Student: The target is a type II toxin-antitoxin system RelE/ParE family toxin from unclassified Actinomycetota.

Target sequence: MEFTATPEFLEVYTILDDPTAECVDRAIRRVLVQPDSAWARQNRVVGELGSSWLIALRCHGHDLALYWRQVEAESVELLLLLRQ

Starting minibinder: ESREEELLRAIRKFLKERLKEPESENFKITIKEVDDDYYEINIEDPDGNEAILSVGKDESDDDILNNVLKAILLMFYLSDYLEEEENQ

Predicted starting complex, target first:
Amino acid sequence: MEFTATPEFLEVYTILDDPTAECVDRAIRRVLVQPDSAWARQNRVVGELGSSWLIALRCHGHDLALYWRQVEAESVELLLLLRQ
Amino acid sequence: ESREEELLRAIRKFLKERLKEPESENFKITIKEVDDDYYEINIEDPDGNEAILSVGKDESDDDILNNVLKAILLMFYLSDYLEEEENQ
Repeated sequence: MEFTATPEFLEVYTILDDPTAECVDRAIRRVLVQPDSAWARQNRVVGELGSSWLIALRCHGHDLALYWRQVEAESVELLLLLRQ
Repeated sequence: ESREEELLRAIRKFLKERLKEPESENFKITIKEVDDDYYEINIEDPDGNEAILSVGKDESDDDILNNVLKAILLMFYLSDYLEEEENQ
């Protein structure tokens, strides 16, 4: 499974502290290993260009959201990482 | 009143506080029990975009409300993202 990341995703990801980045890395890996799993697809947003997926994360007391979509059968795009 | 009705009322109040009145009223929100463990929350904007959330019945109201907000923010992000792609 290959992946790309948007500039918006990377702006947030690159400023994370190490423990939070590791937490996000585990979530990304779960998506890449099993993109069809119920966990990876727990929340869906449907628009004109198809489905995007939202995963709520709790990393060391921080609330985050990982937003992703399937681009091709073997390719995923990491759309946004939201920290609250 | 059912749990679904309580939750719907909480979501409406939360969105009214976060999104300003006109935008909060523009979403169609439905909640249904899927099975013994989950609710499904469907949120539809005026453009026909949908967010379909699977939430556990034992999740706190705060966690559920935050997930609803995250889904709505993704709906807004995707609208802006698609506009930028078309302009480039």

Tutor: Every structure and effect on binding here is a computed judgement of a modelled interface, not a measurement.

Student: Is the binder's p.Leu74Gly variant predicted to outperform the starting design?

Tutor: No, they are on par, so the start remains the running best. Leu74, in the binder's third helix, rests against target Val45 and Tyr67, while glycine only grazes Tyr67. The contacts don't explain why that loss costs so little.

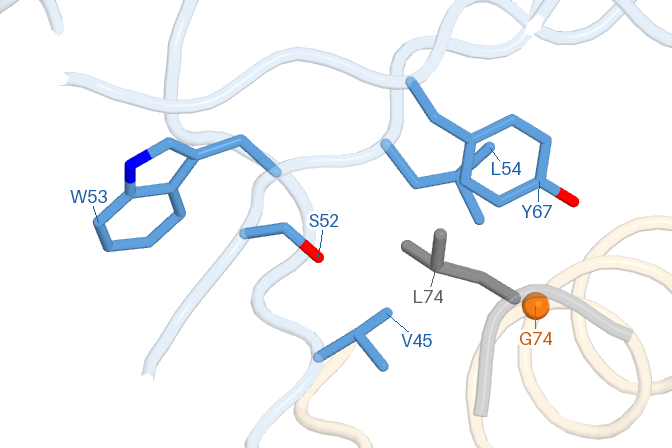
Binder p.Leu74Gly near target Val45 and Tyr67, with the old side chain gray, the new one orange and target residues blue. Throughout, dashed lines are the polar contacts of just the one model drawn; the description keeps to bonds found in a majority of the models.

Student: Does p.Met75Ser, next door, improve predicted recognition?

Tutor: No, recognition worsens. Met75 only brushes target Val45, yet the serine variant has no reliable pose. Perhaps methionine's greasy bulk supports the binder's own packing.

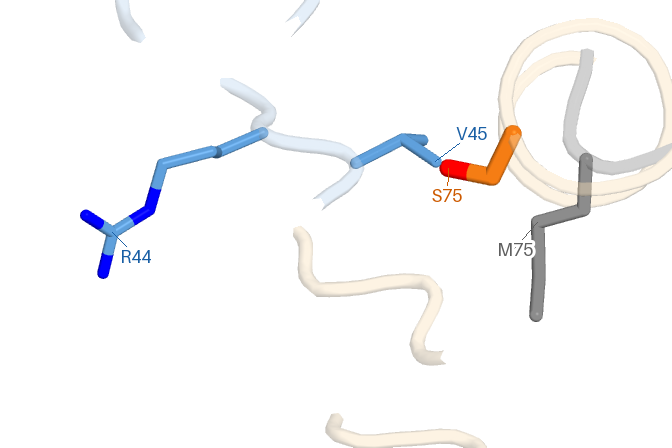
p.Met75Ser, overlaid on the earlier pose, near target Arg44 and Val45.

Student: With p.Leu69Tyr in that helix, would modelled binding get stronger?

Tutor: Yes, and this becomes the running best. Leu69 has no lasting target contact, but the longer tyrosine reaches target Gln84. Binder Asn66 also gains hydrogen bonds to target Asp63 and Gln84, and binder Lys70 a salt bridge to that aspartate, so the benefit may be partly indirect.

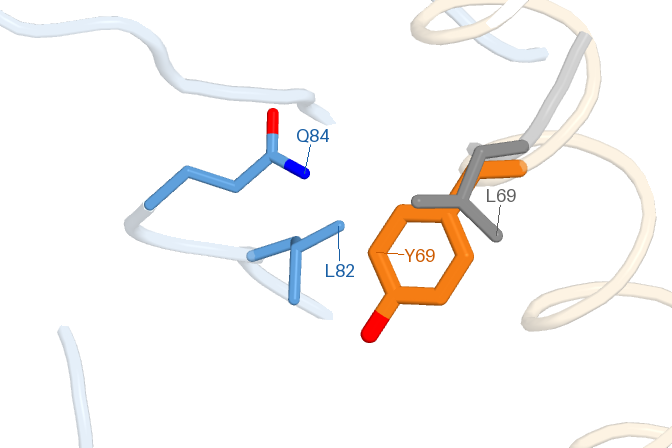
p.Leu69Tyr beside target Leu82 and Gln84.

Student: Going by the predictions, would I regret ordering p.Leu82Ala?

Tutor: No, predicted binding improves, and we keep it. Both side chains touch target Leu49, but now binder Leu78 meets target Val45 and Ser52, and binder Tyr81 meets target Leu79. The smaller residue may let this end of the helix settle closer.

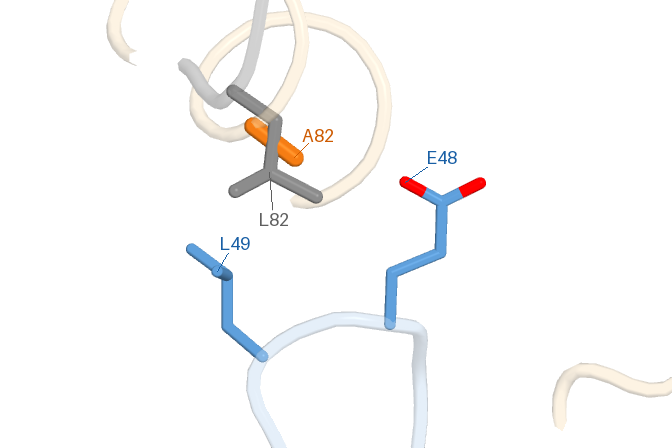
p.Leu82Ala beside target Glu48 and Leu49.

Student: Is the variant with p.Glu50Pro and p.Asn66Arg predicted to outperform the running best?

Tutor: No, it falls far behind and adopts a different pose. Glu50, in the binder's third strand, pairs its backbone with target Val46, and Asn66 bonds to target Asp63 and Gln84. Neither replacement holds a contact. Proline suits strand pairing poorly, but the two effects can't be separated.

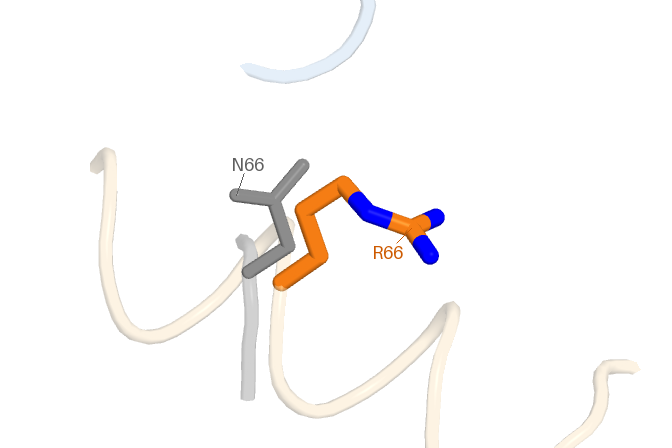
p.Asn66Arg, with the old binder overlaid on the new pose and no target residue close enough to draw.

Student: Does p.Asn67Leu improve predicted recognition?

Tutor: Yes, and it carries forward. Asn67, in the third helix, skims target Leu54 and Ala56, whereas leucine sits against target Asn43 and Leu54. A nonpolar side chain probably covers this partly greasy strand surface better than an amide.

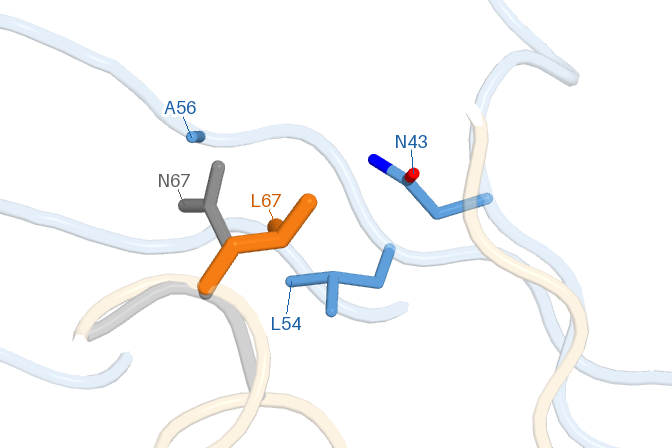
p.Asn67Leu near target Asn43, Leu54 and Ala56.

Student: Would p.Tyr77Trp strengthen modelled binding?

Tutor: Yes, giving a new running best. Both rings lie against target Glu8, Leu79 and Leu80. Tyrosine's hydrogen bond to the Leu79 backbone disappears, but tryptophan's broader face may more than compensate by covering the leucines.

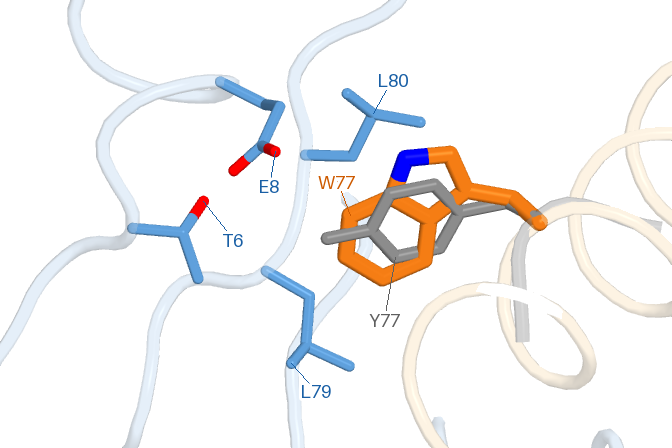
p.Tyr77Trp near target Glu8, Leu79 and Leu80.

Student: Would I regret ordering p.Leu67Asp, as far as predicted binding goes?

Tutor: Probably; it gets much worse. Leucine's snug fit against target Asn43 and Leu54 gives way to glancing contact with Leu54 and Ala56. A charge beside these nonpolar residues likely loses water without finding a partner.

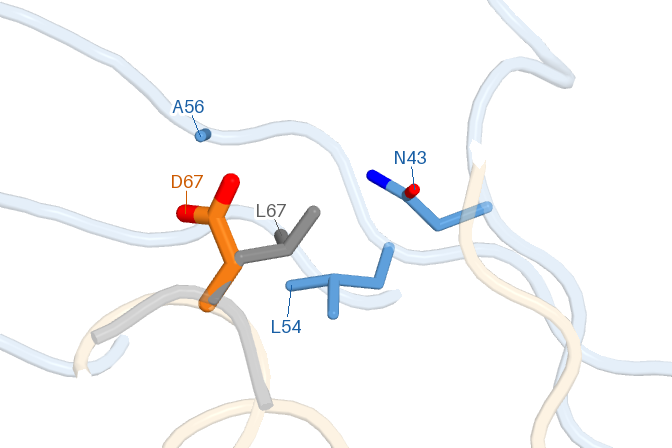
p.Leu67Asp near target Asn43, Leu54 and Ala56.

Student: Is p.Met75Lys expected to outperform the running best?

Tutor: No, it underperforms badly. Met75 now rests on target Val45, and the lysine variant has no dependable pose. Lysine is long like methionine but charged, so, together with serine, it suggests that this position needs nonpolar character.

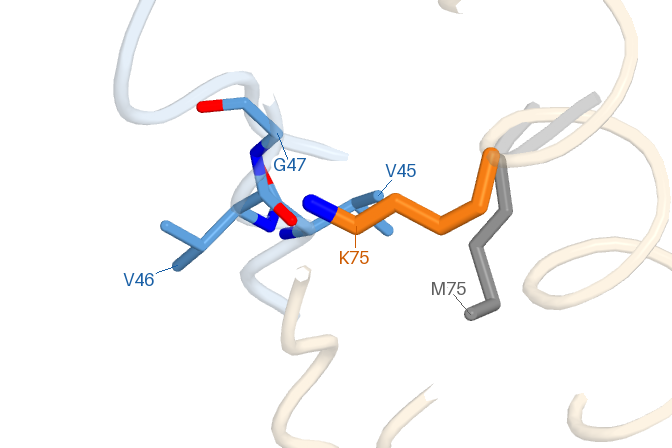
p.Met75Lys, overlaid on the earlier pose, near target Val45, Val46 and Gly47.

Student: Does p.Leu53Thr, in the third strand, improve predicted recognition?

Tutor: No, it worsens sharply. Threonine touches target Asn43 just as leucine does, although binder Tyr69 loses target Gln84. That hardly explains so large a drop; leucine may also help hold the binder's strand and helix together.

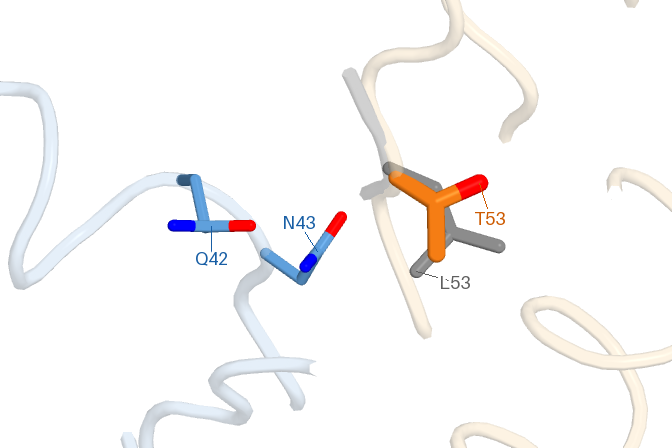
p.Leu53Thr beside target Gln42 and Asn43.

Student: If the binder carried p.Lys70Val, would modelled binding get stronger?

Tutor: No, it would weaken. Lys70 lies across target Leu54 and Ala65, forms a salt bridge with target Asp63 and has a backbone-mediated hydrogen bond with Tyr67. Valine touches Leu54 and Gln84 but makes neither polar link. Binder Asn66, Tyr69 and Met75 also lose contacts.

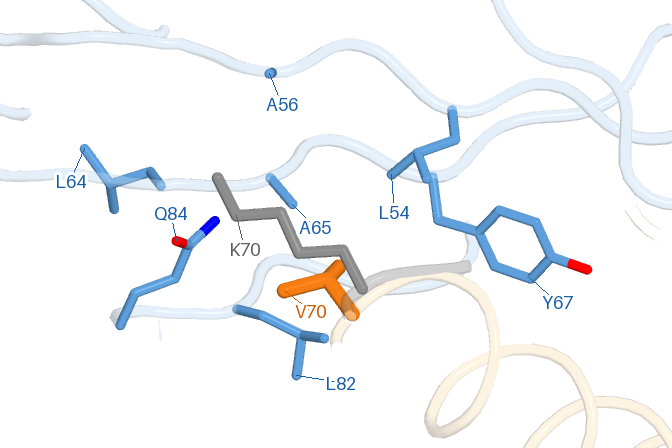
p.Lys70Val among target Leu54, Ala65, Tyr67 and Gln84.

Student: On the predictions, is p.Ile52Pro an order I'd regret?

Tutor: Probably; computed binding is far worse. Binder Ile52 leans on target Arg44 and pairs with it backbone to backbone, while the proline variant has no trustworthy pose. Proline lacks an amide hydrogen and bends strands, which likely disrupts the pairing.

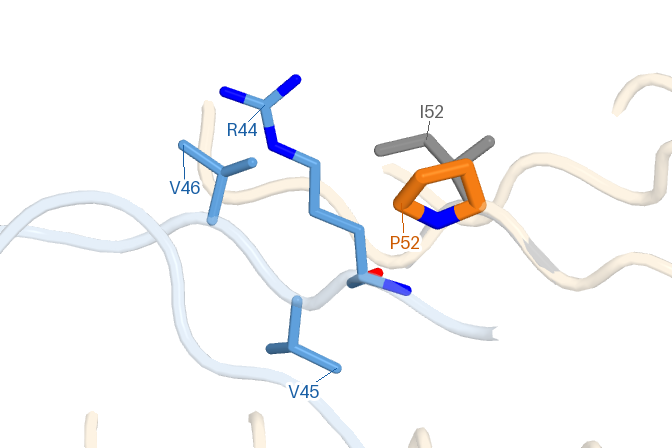
p.Ile52Pro, overlaid on the earlier pose, near target Arg44, Val45 and Val46.

Student: Is p.Leu67Ser predicted to beat the running best?

Tutor: No, it does far worse. Serine keeps none of leucine's hold on target Asn43 and Leu54. Binder Asn66 and Lys70 also let go of target Asp63, and binder Met75 of target Val45. Even uncharged, a small polar residue seems a poor fit.

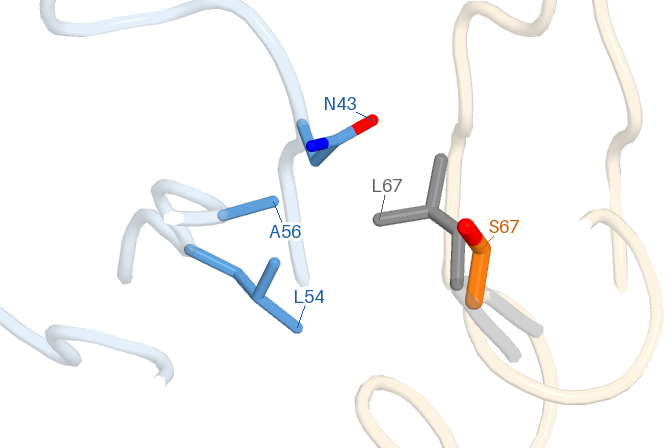
p.Leu67Ser near target Asn43, Leu54 and Ala56.

Student: Does p.Lys70Ile improve predicted recognition?

Tutor: No, it worsens. Isoleucine keeps lysine's contact with target Leu54 and Ala65 and adds Gln84, but the salt bridge and hydrogen bond go, as do contacts from binder Asn66, Tyr69 and Leu73. As with valine, nonpolar packing apparently can't replace a long chain with a charged tip.

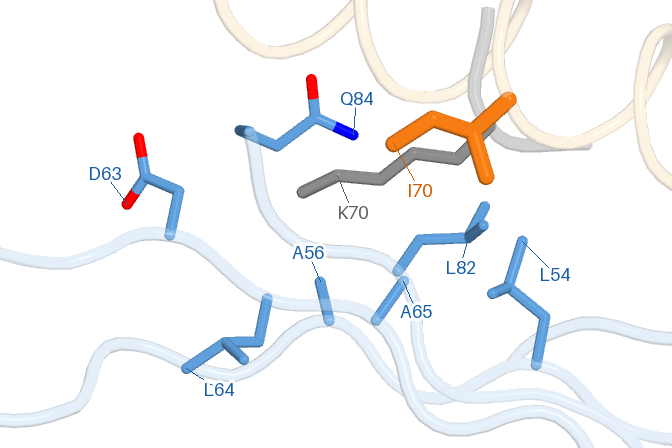
p.Lys70Ile among target Leu54, Asp63, Ala65 and Gln84.

Student: Would p.Leu67Val with p.Glu85Asn strengthen modelled binding?

Tutor: No, it would weaken. The shorter valine only skims target Asn43, Leu54 and Ala56, and binder Leu73 loses target Leu82. Position 85, late in the helix, has no steady contact either way. Lost reach at 67 is the likelier cause, though this pair doesn't isolate it.

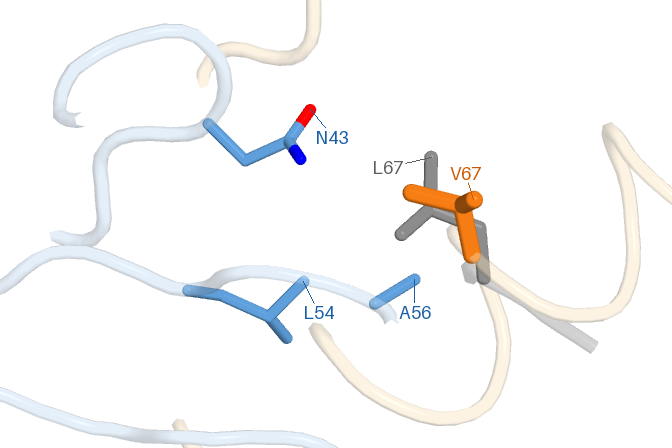
p.Leu67Val near target Asn43, Leu54 and Ala56.

Student: Would the predictions make me regret ordering p.Asn49Leu?

Tutor: Probably; expected binding drops steeply. Asn49, in the third strand, brushes target Val46, Gly47 and Glu48, while leucine settles on Gly47. Binder Lys70 gains a hydrogen bond to the target's Leu64 backbone, and binder Asn66 loses its bond to target Asp63. These shifts don't explain the size of the loss.

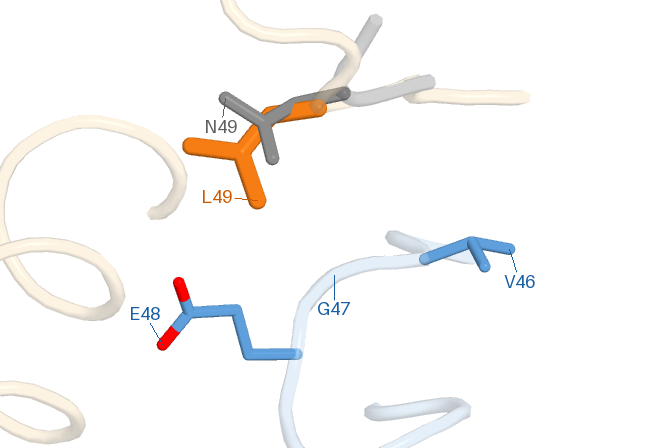
p.Asn49Leu beside target Val46, Gly47 and Glu48.

Student: Is the variant with p.Pro46Ser and p.Leu74Phe predicted to outperform the running best?

Tutor: Yes, and both mutations carry forward. Phenylalanine keeps leucine's partners, target Val45 and Tyr67, and extends to Ser52 and Leu79. Binder Leu78 gains target Leu49, although binder Asn66, Tyr69 and Met75 lose contacts. Since glycine changed little, the ring may fill space that leucine underuses. Binder loop position 46 makes no steady contact before or after, but its contribution can't be excluded.

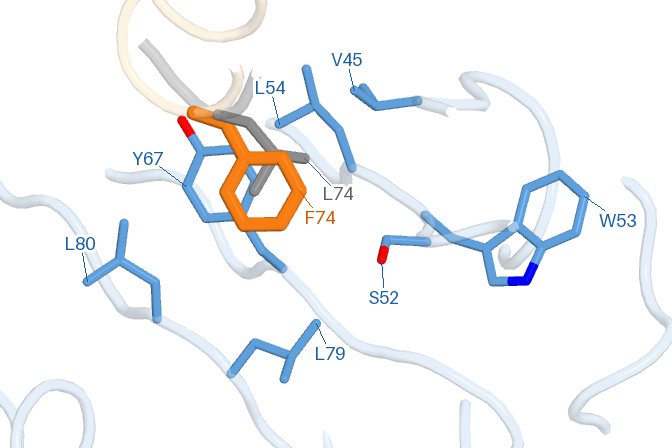
p.Leu74Phe among target Val45, Ser52, Tyr67 and Leu79.

Student: Do p.Ser54Asn and p.Leu73Ser together improve predicted recognition?

Tutor: No, it worsens. In the strand, Asn54 retains serine's hydrogen bond to target Asn43 and adds one to the Gln42 backbone. In the helix, Ser73 gives up leucine's contact with target Leu82. Binder Tyr81 gains a hydrogen bond to target Glu77, but binder Leu78 loses target Leu49, and binder Glu86 nears the like-charged target Glu48. Lost packing and repulsion may outweigh the new bonds, though neither mutation can be singled out.

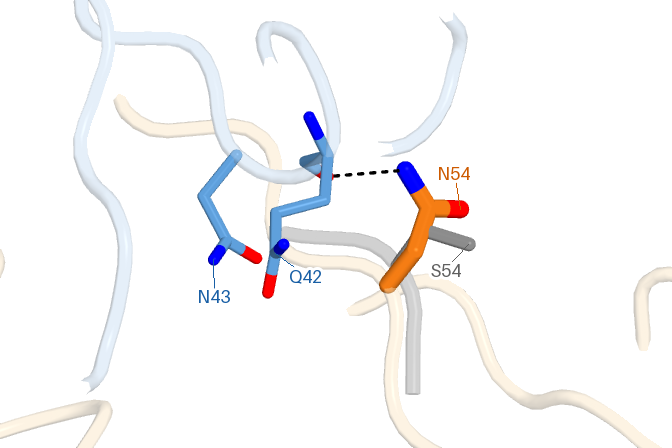
p.Ser54Asn beside target Gln42 and Asn43.

Student: Which design is best overall?

Tutor: The one carrying p.Pro46Ser, p.Asn67Leu, p.Leu69Tyr, p.Leu74Phe, p.Tyr77Trp and p.Leu82Ala. Its predicted binding is far better than the start's, with a confidently modelled interface.

Final sequence: ESREEELLRAIRKFLKERLKEPESENFKITIKEVDDDYYEINIEDSDGNEAILSVGKDESDDDILNLVYKAILFMFWLSDYAEEEENQ

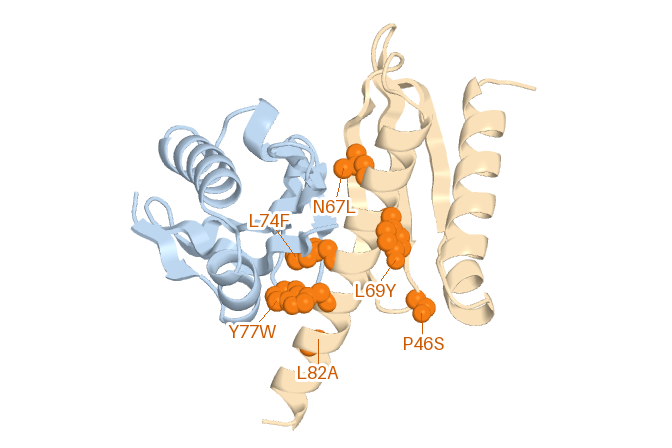
The final complex, with the target pale blue, the binder pale orange and side chains that differ from the start as orange spheres.

Student: So what does this target want from a binder?

Tutor: The predictions favor a strand paired along its edge and a helix laid across its sheet. Binder Glu50 and Ile52 pair through their backbones with target Val46 and Arg44, while binder Leu53 and Ser54 meet target Asn43.

On the helix, they favor leucine at 67 against target Asn43 and Leu54, and large aromatics at 74 and 77 over target Val45, Tyr67, Leu79 and Leu80, though Phe74 appears only alongside Ser46. Binder Leu73 covers target Leu82, binder Leu78 and Tyr81 cover target Leu49, and a small residue suits binder position 82. Charge belongs where it has a partner: binder Lys70 with target Asp63, and binder Asp63 with target Arg58.

They disfavor proline in the pairing strand, small or polar residues at 67, serine or lysine at 75, and branched nonpolar residues at 70. They also favor keeping Asn49 and Leu53, whose visible contacts understate how much the modelled complex depends on them.